A lysine stands out in the largely hydrophobic site on this target, a transposase helix-turn-helix domain-containing protein from Methylocaldum marinum. It forms hydrogen bonds with the tail of the starting design, a 63-residue minibinder whose second and third helices lie against the target's aromatic and aliphatic side chains.

Target sequence: MIYDKFSKITDDRIVASLIGMPKAKFTALVKVFESAAQAIDRERVEKGEIKHVKQGGPKGYLDSYEKKLFFVLYYLKTYPTFDVLGFHFGFSGGHAHAHIDRLLPVLVRALTSLNVMPERTLTTPEEFSQLIDQYTAFLWP

Starting binder: MERDEWFDAILDYISRKFPGVPKPVLDFLRDIMEPNLPGVPYKEEEIESYGDALIAFLRAIRQ

The predicted pose of the binder on its target:
């Protein structure tokens, strides 16, 4: 429901008000987010935690990676209560909470995959701030 | 300080400076720290500096 309205928006000022980034950046992040989700699911299969990759919750309300990423970014931008979030997306507040708990780690994995300094040991606040600045620049041009 | 105590202190600092950050967002920030800080000495005097970096990140997302 809310994603259908979002998908039709072409004004990046409005897009950024909803998710903190312009639409072109969102489209690029979807690919990285999808790769991260698939990598996590492959690791879980390899560890025997699940037998095969599962998609979404019951009935697949978040049935694409675009919808999943929009859902997560909308939460990070606006901090709605889980009841409000569920109202917007057409599921319960409990399902909204479960989706946030499941999908935020995927975004962490996506950000981690952008780390261009994989062999550096971060030992100072300045080094950590530089890493965080790279994540910020990726999400917000 | 112990690692978990140190991370808790950073998140407590963030909560004080940026009231209203939801628990799942604090957990998200912890998940960002954990893989990137395994070699950091857990110095009490650096808590605010690490917290400030994460606050700037949250503000950039929400601006």
């Amino acid at each position: 429901m809310i994603y259908d309205k979002f998908s039709k928006i072409t004004d990046d000022r409005i897009v950024a008000s909803l998710i903190g980034m312009p639409k072109a950046k969102f489209t690029a992040l979807v690919k990285v987010f999808e790769s991260a989700a698939q990598a996590i699911d492959r690791e879980r299969v390899e560890k025997g935690e699940i037998k095969h990759v599962k998609q979404g919750g019951p009935k697949g309300y978040l049935d694409s990676y675009e919808k999943k990423l929009f859902f997560v970014l909308y939460y990070l931008k606006t901090y709605p209560t889980f009841d409000v979030l569920g109202f917007h997306f057409g599921f319960s507040g409990g399902h909204a909470h479960a989706h946030i708990d499941r999908l935020l780690p995927v975004l962490v994995r996506a950000l981690t995959s952008l780390n261009v300094m994989p062999e550096r040991t971060l030992t100072t606040p300045e080094e950590f701030s530089q890493l965080i600045d790279q994540y910020t620049a990726f999400l917000w041009p | 300080m112990e690692r978990d105590e140190w991370f808790d202190a950073i998140l407590d600092y963030i909560s004080r400076k940026f009231p209203g950050v939801p628990k799942p967002v604090l957990d998200f920030l912890r998940d960002i720290m954990e893989p990137n800080l395994p070699g950091v000495p857990y110095k009490e005097e650096e808590i605010e500096s690490y917290g400030d970096a994460l606050i700037a990140f949250l503000r950039a997302i929400r601006q």

All structures and binding effects here are computed with a model rather than measured.

## Round 1: I32Y and Q63M

Binder Ile32, in helix 2, rests against target Val108. The terminal Gln63 touches target Trp140 and hydrogen-bonds through its backbone to Lys77. If both substitutions are made, the binder is predicted to bind worse.

Tyr32 trades Val108 for target Tyr135, and Met63 lets go of Trp140. Either could be responsible, and the starting sequence remains the working design.

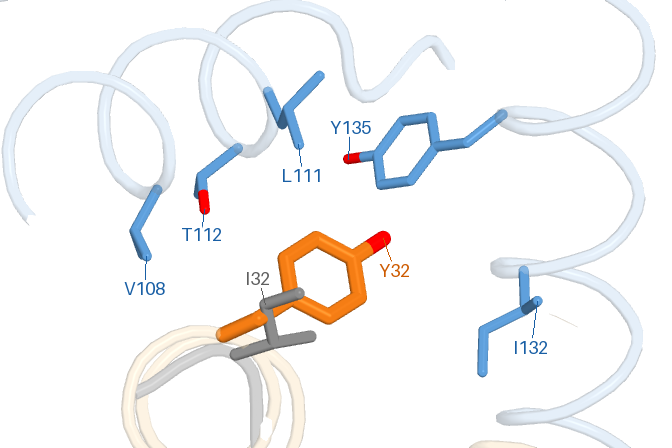
I32Y near target Val108 and Tyr135, with the old side chain gray, the new one orange and target residues blue. Only one of the repeated predictions is pictured each time, with dashes for its possible hydrogen bonds; the text goes by what most predictions agree on, which may be fewer bonds.

## Round 2: N36W

Binder Asn36, at the end of helix 2, touches target Leu131. Predicted binding with N36W holds about level.

The indole also reaches target Thr112 and Leu122, but binder Leu37 and Leu54 lose contact with target Phe128 and Ile132, respectively. Gains and losses may cancel, and Asn36 stays.

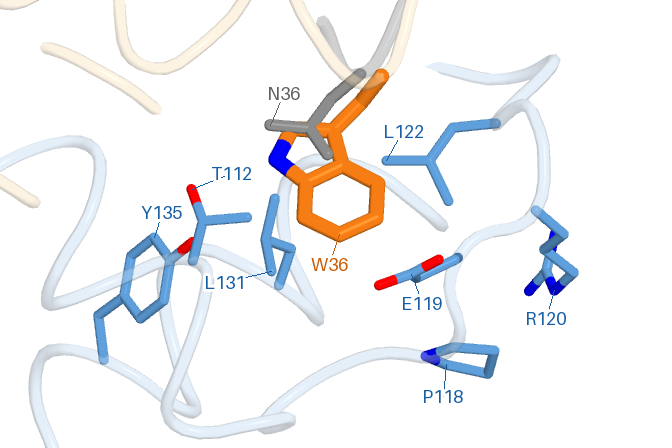
N36W beside target Thr112, Leu122 and Leu131.

## Round 3: V21Y

Binder Val21, in the loop before helix 2, grazes target Tyr79. The V21Y variant's modelled grip is far looser than before.

Tyr21 settles against Tyr79, but binder Pro22 leaves target Tyr75, binder Val25 leaves target Leu76, and binder Arg62 loses its backbone hydrogen bond to Lys77. The ring probably props its neighbours away from the target.

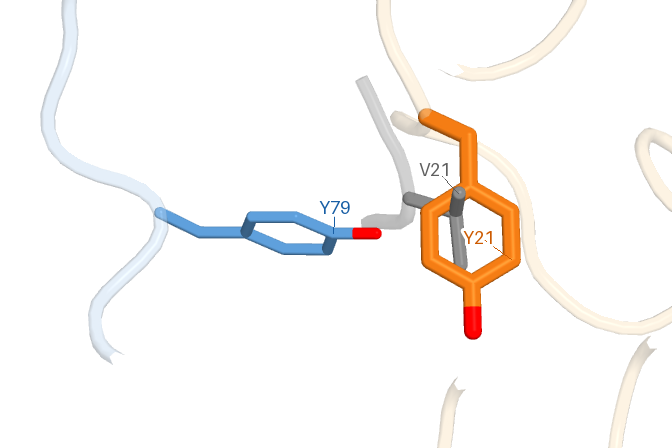
V21Y next to target Tyr79.

## Round 4: K23E and F57L

Binder Lys23, in helix 2, has no lasting target contact, while Phe57, in helix 3, lies against target Ile132, Tyr135, Thr136 and Leu139. For this binder, the pair is predicted to help binding.

Glu23 also stays clear of the target. Leu57 touches target Ile132 and Trp140, while binder Phe28 gains target Leu111 and binder Ala60 gains Thr136. The smaller leucine may let the helices seat better, though the charge reversal could also contribute. Both substitutions enter the working design.

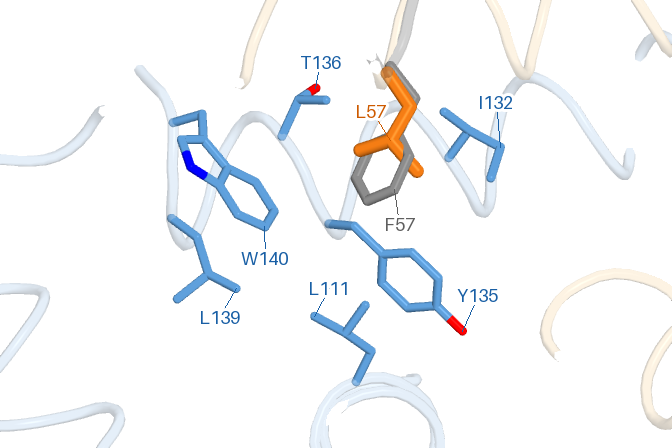
F57L among target Ile132, Tyr135, Leu139 and Trp140.

## Round 5: P35A

Binder Pro35 sits late in helix 2 without a consistent partner on the target. Per the model, P35A probably enhances recognition of the target.

Ala35 only brushes target Val108 and Thr112, so contacts explain little. Alanine restores a backbone NH and favors helical geometry, which may steady this turn. It joins the working design.

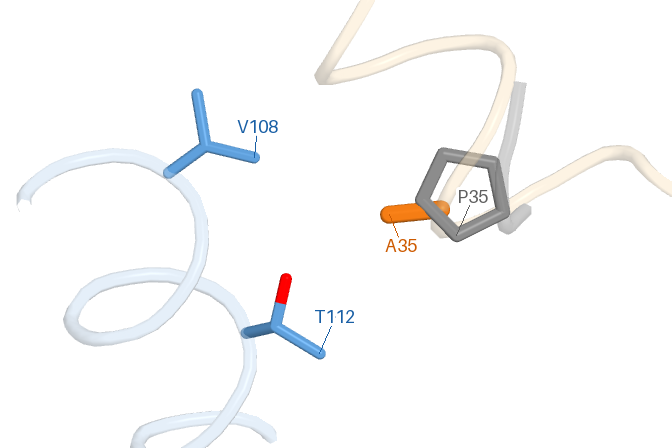
P35A near target Val108 and Thr112.

## Round 6: P24G

Binder Pro24, early in helix 2, nestles against target Tyr75, Phe82 and Ile100. If P24G is made, the binder is expected to bind worse.

Gly24 forms a backbone hydrogen bond to Tyr75 but gives up the ring's nonpolar contacts, and binder Asp27 comes close to the likewise negative target Asp101. Lost packing and charge repulsion plausibly outweigh the new bond.

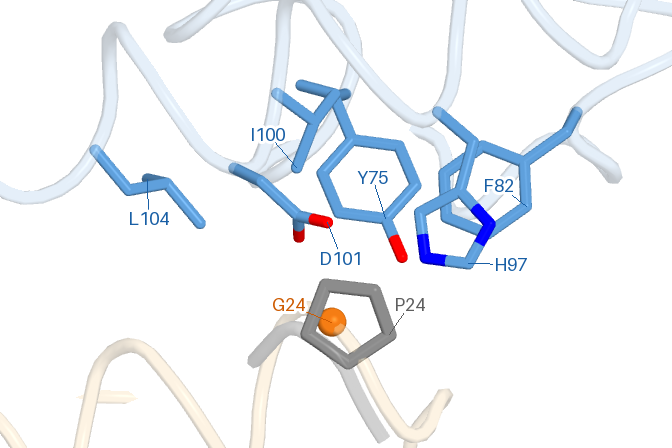
P24G with target Tyr75, Phe82, Ile100 and Asp101.

## Round 7: I61Y

Binder Ile61, in helix 3, contacts target Leu76 and Trp140. Computed binding with I61Y worsens sharply.

Tyr61 keeps Leu76 and reaches target Leu73 and Leu139, but both it and binder Leu57 lose Trp140. A long ring with a polar tip seems to fit this hydrophobic spot poorly.

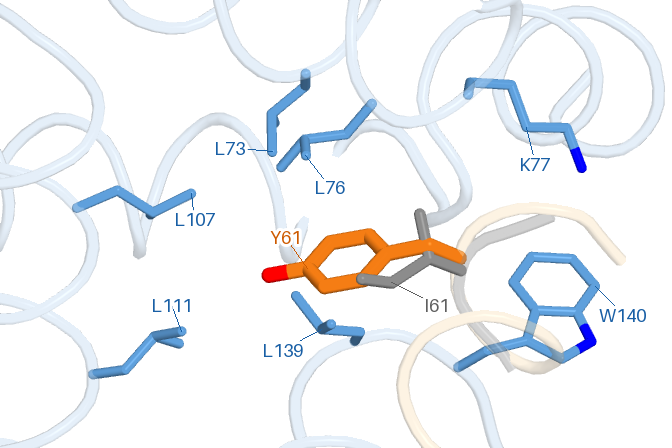
I61Y among target Leu73, Leu76, Leu139 and Trp140.

## Round 8: N36R and Q63S

Binder Asn36 touches target Leu131. In the working design, Gln63 hydrogen-bonds to target Lys77 and to the backbone of Trp140 and Pro141. The double variant's predicted grip is about as tight as before.

Arg36 keeps Leu131, and Ser63 retains only its backbone bond to Lys77. The glutamine's side-chain bonds may be worth little. Neither substitution is kept.

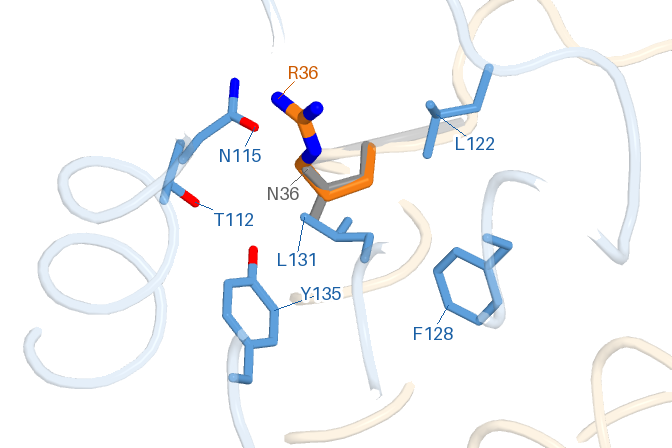
N36R near target Leu122, Leu131 and Tyr135.

## Round 9: R62S

Binder Arg62 ends helix 3, lying along target Lys77 and Tyr79 and bonding to Lys77 through both backbone and side chain. For this binder, R62S hinders predicted binding.

Ser62 preserves just the bond from its own backbone. It is presumably too short to reach the lysine's backbone or cover the tyrosine.

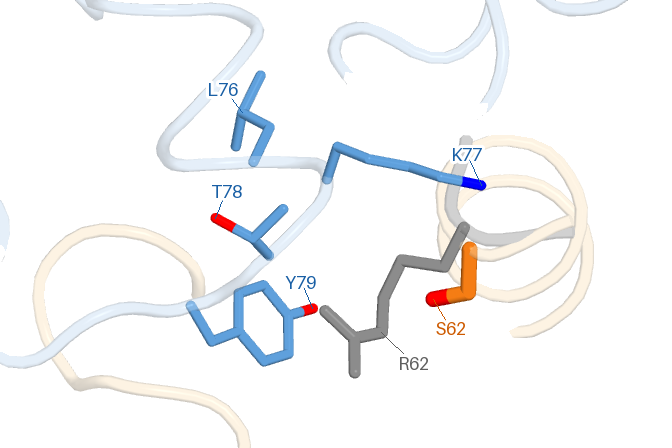
R62S beside target Lys77 and Tyr79.

## Round 10: R62F

The same binder arginine, partner to target Lys77 and Tyr79, now becomes phenylalanine. Per the model, R62F probably impairs recognition severely.

Phe62 touches Tyr79 but loses its hydrogen bonds to Lys77. The ring cannot replace arginine's polar tip, and its bulk may displace the backbone bond that serine preserves.

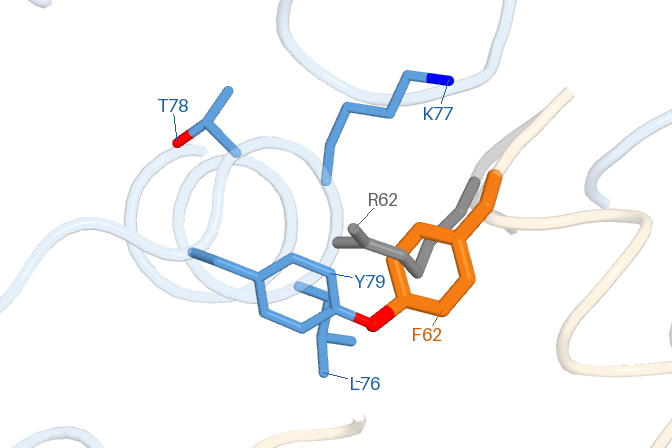
R62F beside target Lys77 and Tyr79.

## Round 11: N36R

Binder Asn36, against target Leu131, changes to arginine on its own. If N36R is made, the binder is predicted to bind about equally well.

Arg36 keeps that contact and finds no new partner. Alongside round 8, this suggests that Q63S is also roughly neutral. The working design keeps Asn36.

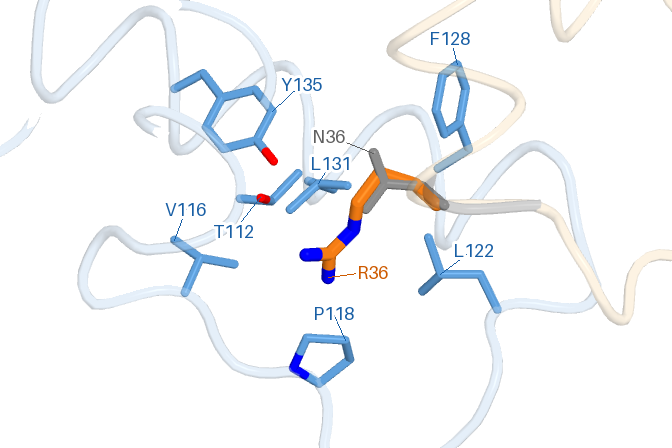
N36R with target Phe128, Leu131 and Tyr135.

## Round 12: P24T and D31F

In helix 2, binder Pro24 meets target Tyr75, Phe82 and Ile100, and binder Asp31 meets target Val108. Modelled binding with this pair worsens.

Thr24 keeps proline's partners and Phe31 adds target Leu104 and Pro105, while binder Pro22 slips off Tyr75. The contacts do not clearly explain the decline. Losing proline's rigidity would fit round 6, but Phe31 could equally be at fault.

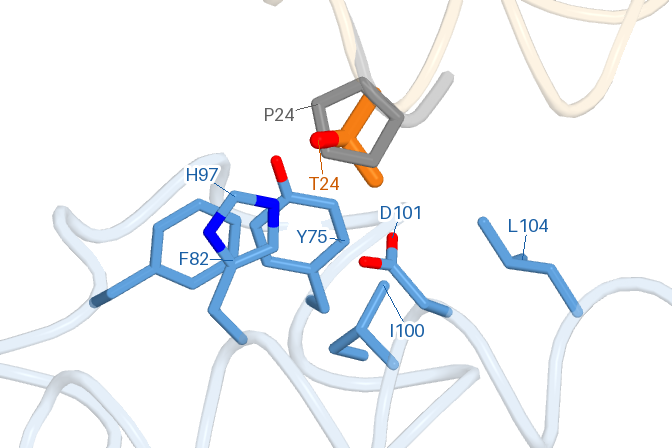
P24T against target Tyr75, Phe82 and Ile100.

## Round 13: V25W and L37W

Binder Val25, in helix 2, sits among target Tyr75, Leu76 and Tyr79. Leu37, in the following loop, touches target Leu122 and Phe128. This variant's predicted grip is far looser.

The model cannot place the binder reliably, so the new contacts are unknown. One or both tryptophans may be too large for these sites.

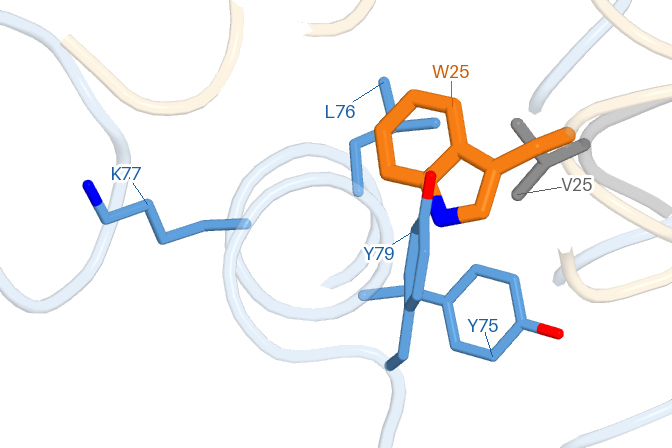
V25W laid onto the earlier design's pose, near target Tyr75, Leu76 and Tyr79.

## Round 14: L54F and Q63F

Binder Leu54, in helix 3, leans on target Phe128, and binder Gln63 bonds to target Lys77, Trp140 and Pro141. For this binder, the pair is computed to be roughly binding-neutral.

Phe54 adds target Ile132. Phe63 loses the terminal hydrogen bonds, while the backbone of binder Ile61 picks up a bond to Lys77. These shifts may offset each other, and neither substitution is carried forward.

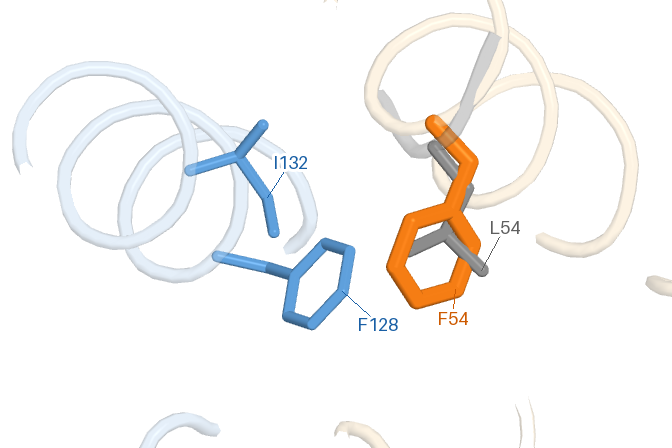
L54F against target Phe128 and Ile132.

## Round 15: A53F

Binder Ala53, in helix 3, faces target Phe128 and Ser129. Per the model, A53F probably impairs recognition by a wide margin.

Phe53 also reaches target Pro125, but binder Leu57, one turn along, loses target Trp140. The ring likely wedges apart helices that a methyl group lets lie close.

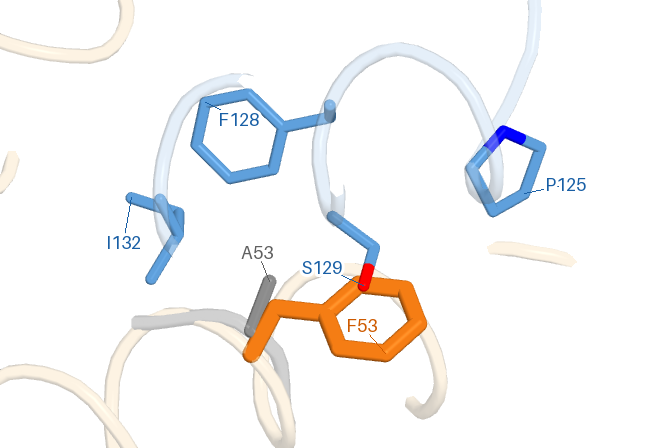
A53F facing target Pro125, Phe128 and Ser129.

## Round 16: A53L and L58M

Binder Ala53, against target Phe128 and Ser129, changes together with Leu58, a helix 3 residue that skims target Tyr79. Predicted binding with the pair worsens greatly.

Leu53 adds target Pro125 and Met58 still skims Tyr79, while binder Val25 loses target Tyr75 and Leu76. Crowding at position 53 would agree with round 15, although Met58 may share the blame.

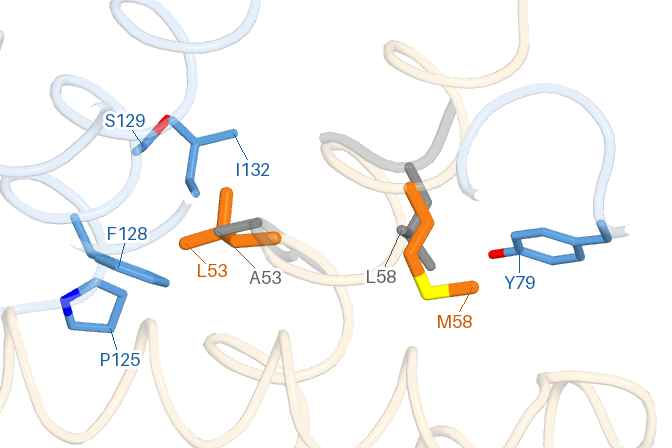
A53L and L58M with target Tyr79, Pro125, Phe128 and Ser129.

## Round 17: V40T

Binder Val40, in the loop between helices 2 and 3, touches target Leu122. The V40T variant's expected grip is neither appreciably tighter nor looser.

Thr40, similar in shape but more polar, makes no persistent target contact, suggesting that this loop contact contributes little. Val40 stays.

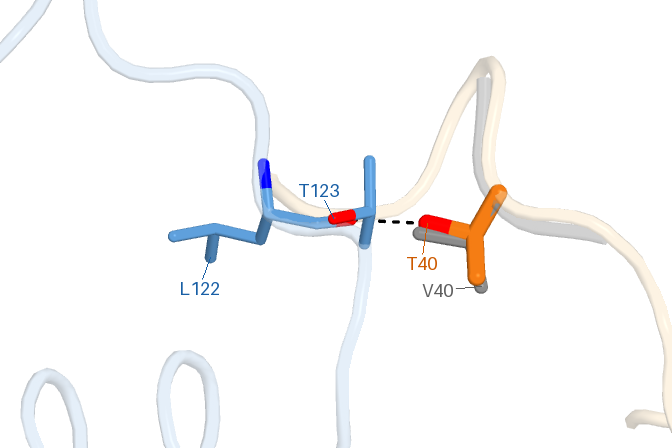
V40T near target Leu122 and Thr123.

## The resulting design

The best design overall carries K23E, P35A and F57L. It is predicted to bind far better than the start, with a confidently modelled interface.

Final binder: MERDEWFDAILDYISRKFPGVPEPVLDFLRDIMEANLPGVPYKEEEIESYGDALIALLRAIRQ

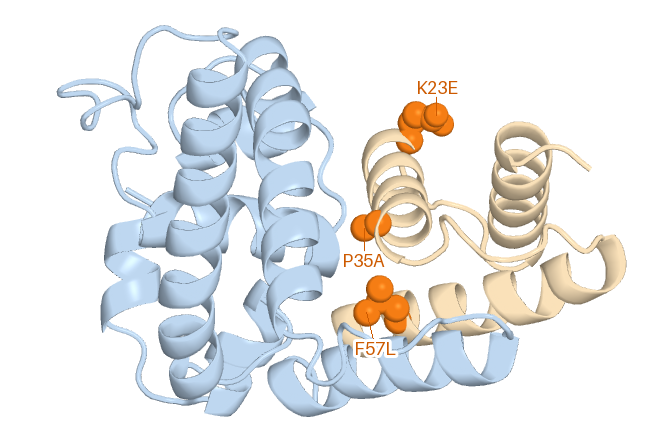
The final complex, with the target pale blue, the binder pale orange and the side chains from K23E, P35A and F57L as orange spheres.

## What the target wants

The predictions favor closely fitted hydrophobic side chains. On binder helix 2, a rigid Pro24 and a compact Val25 cover the patch around target Tyr75, aromatic Phe28 lies among target Leu76, Leu104, Leu107 and Leu111, and aliphatic Ile32 meets target Val108. Alanine is preferred to proline at binder position 35.

On helix 3, Tyr50, a small Ala53 and Leu54 gather around target Phe128, joined by Leu37 from the loop. Aliphatic Leu57, favored together with Glu23, shares target Trp140 with Ile61. The polar anchor is binder Arg62, long enough to lie along target Lys77 and bond to its backbone. Binder positions 36, 40 and 63 appear more tolerant.

The predictions argue against aromatic rings at binder positions 21, 53, 61 and 62, paired tryptophans at 25 and 37, and trimming Pro24 or Arg62. On this surface, a larger side chain often gains a local contact while costing others nearby.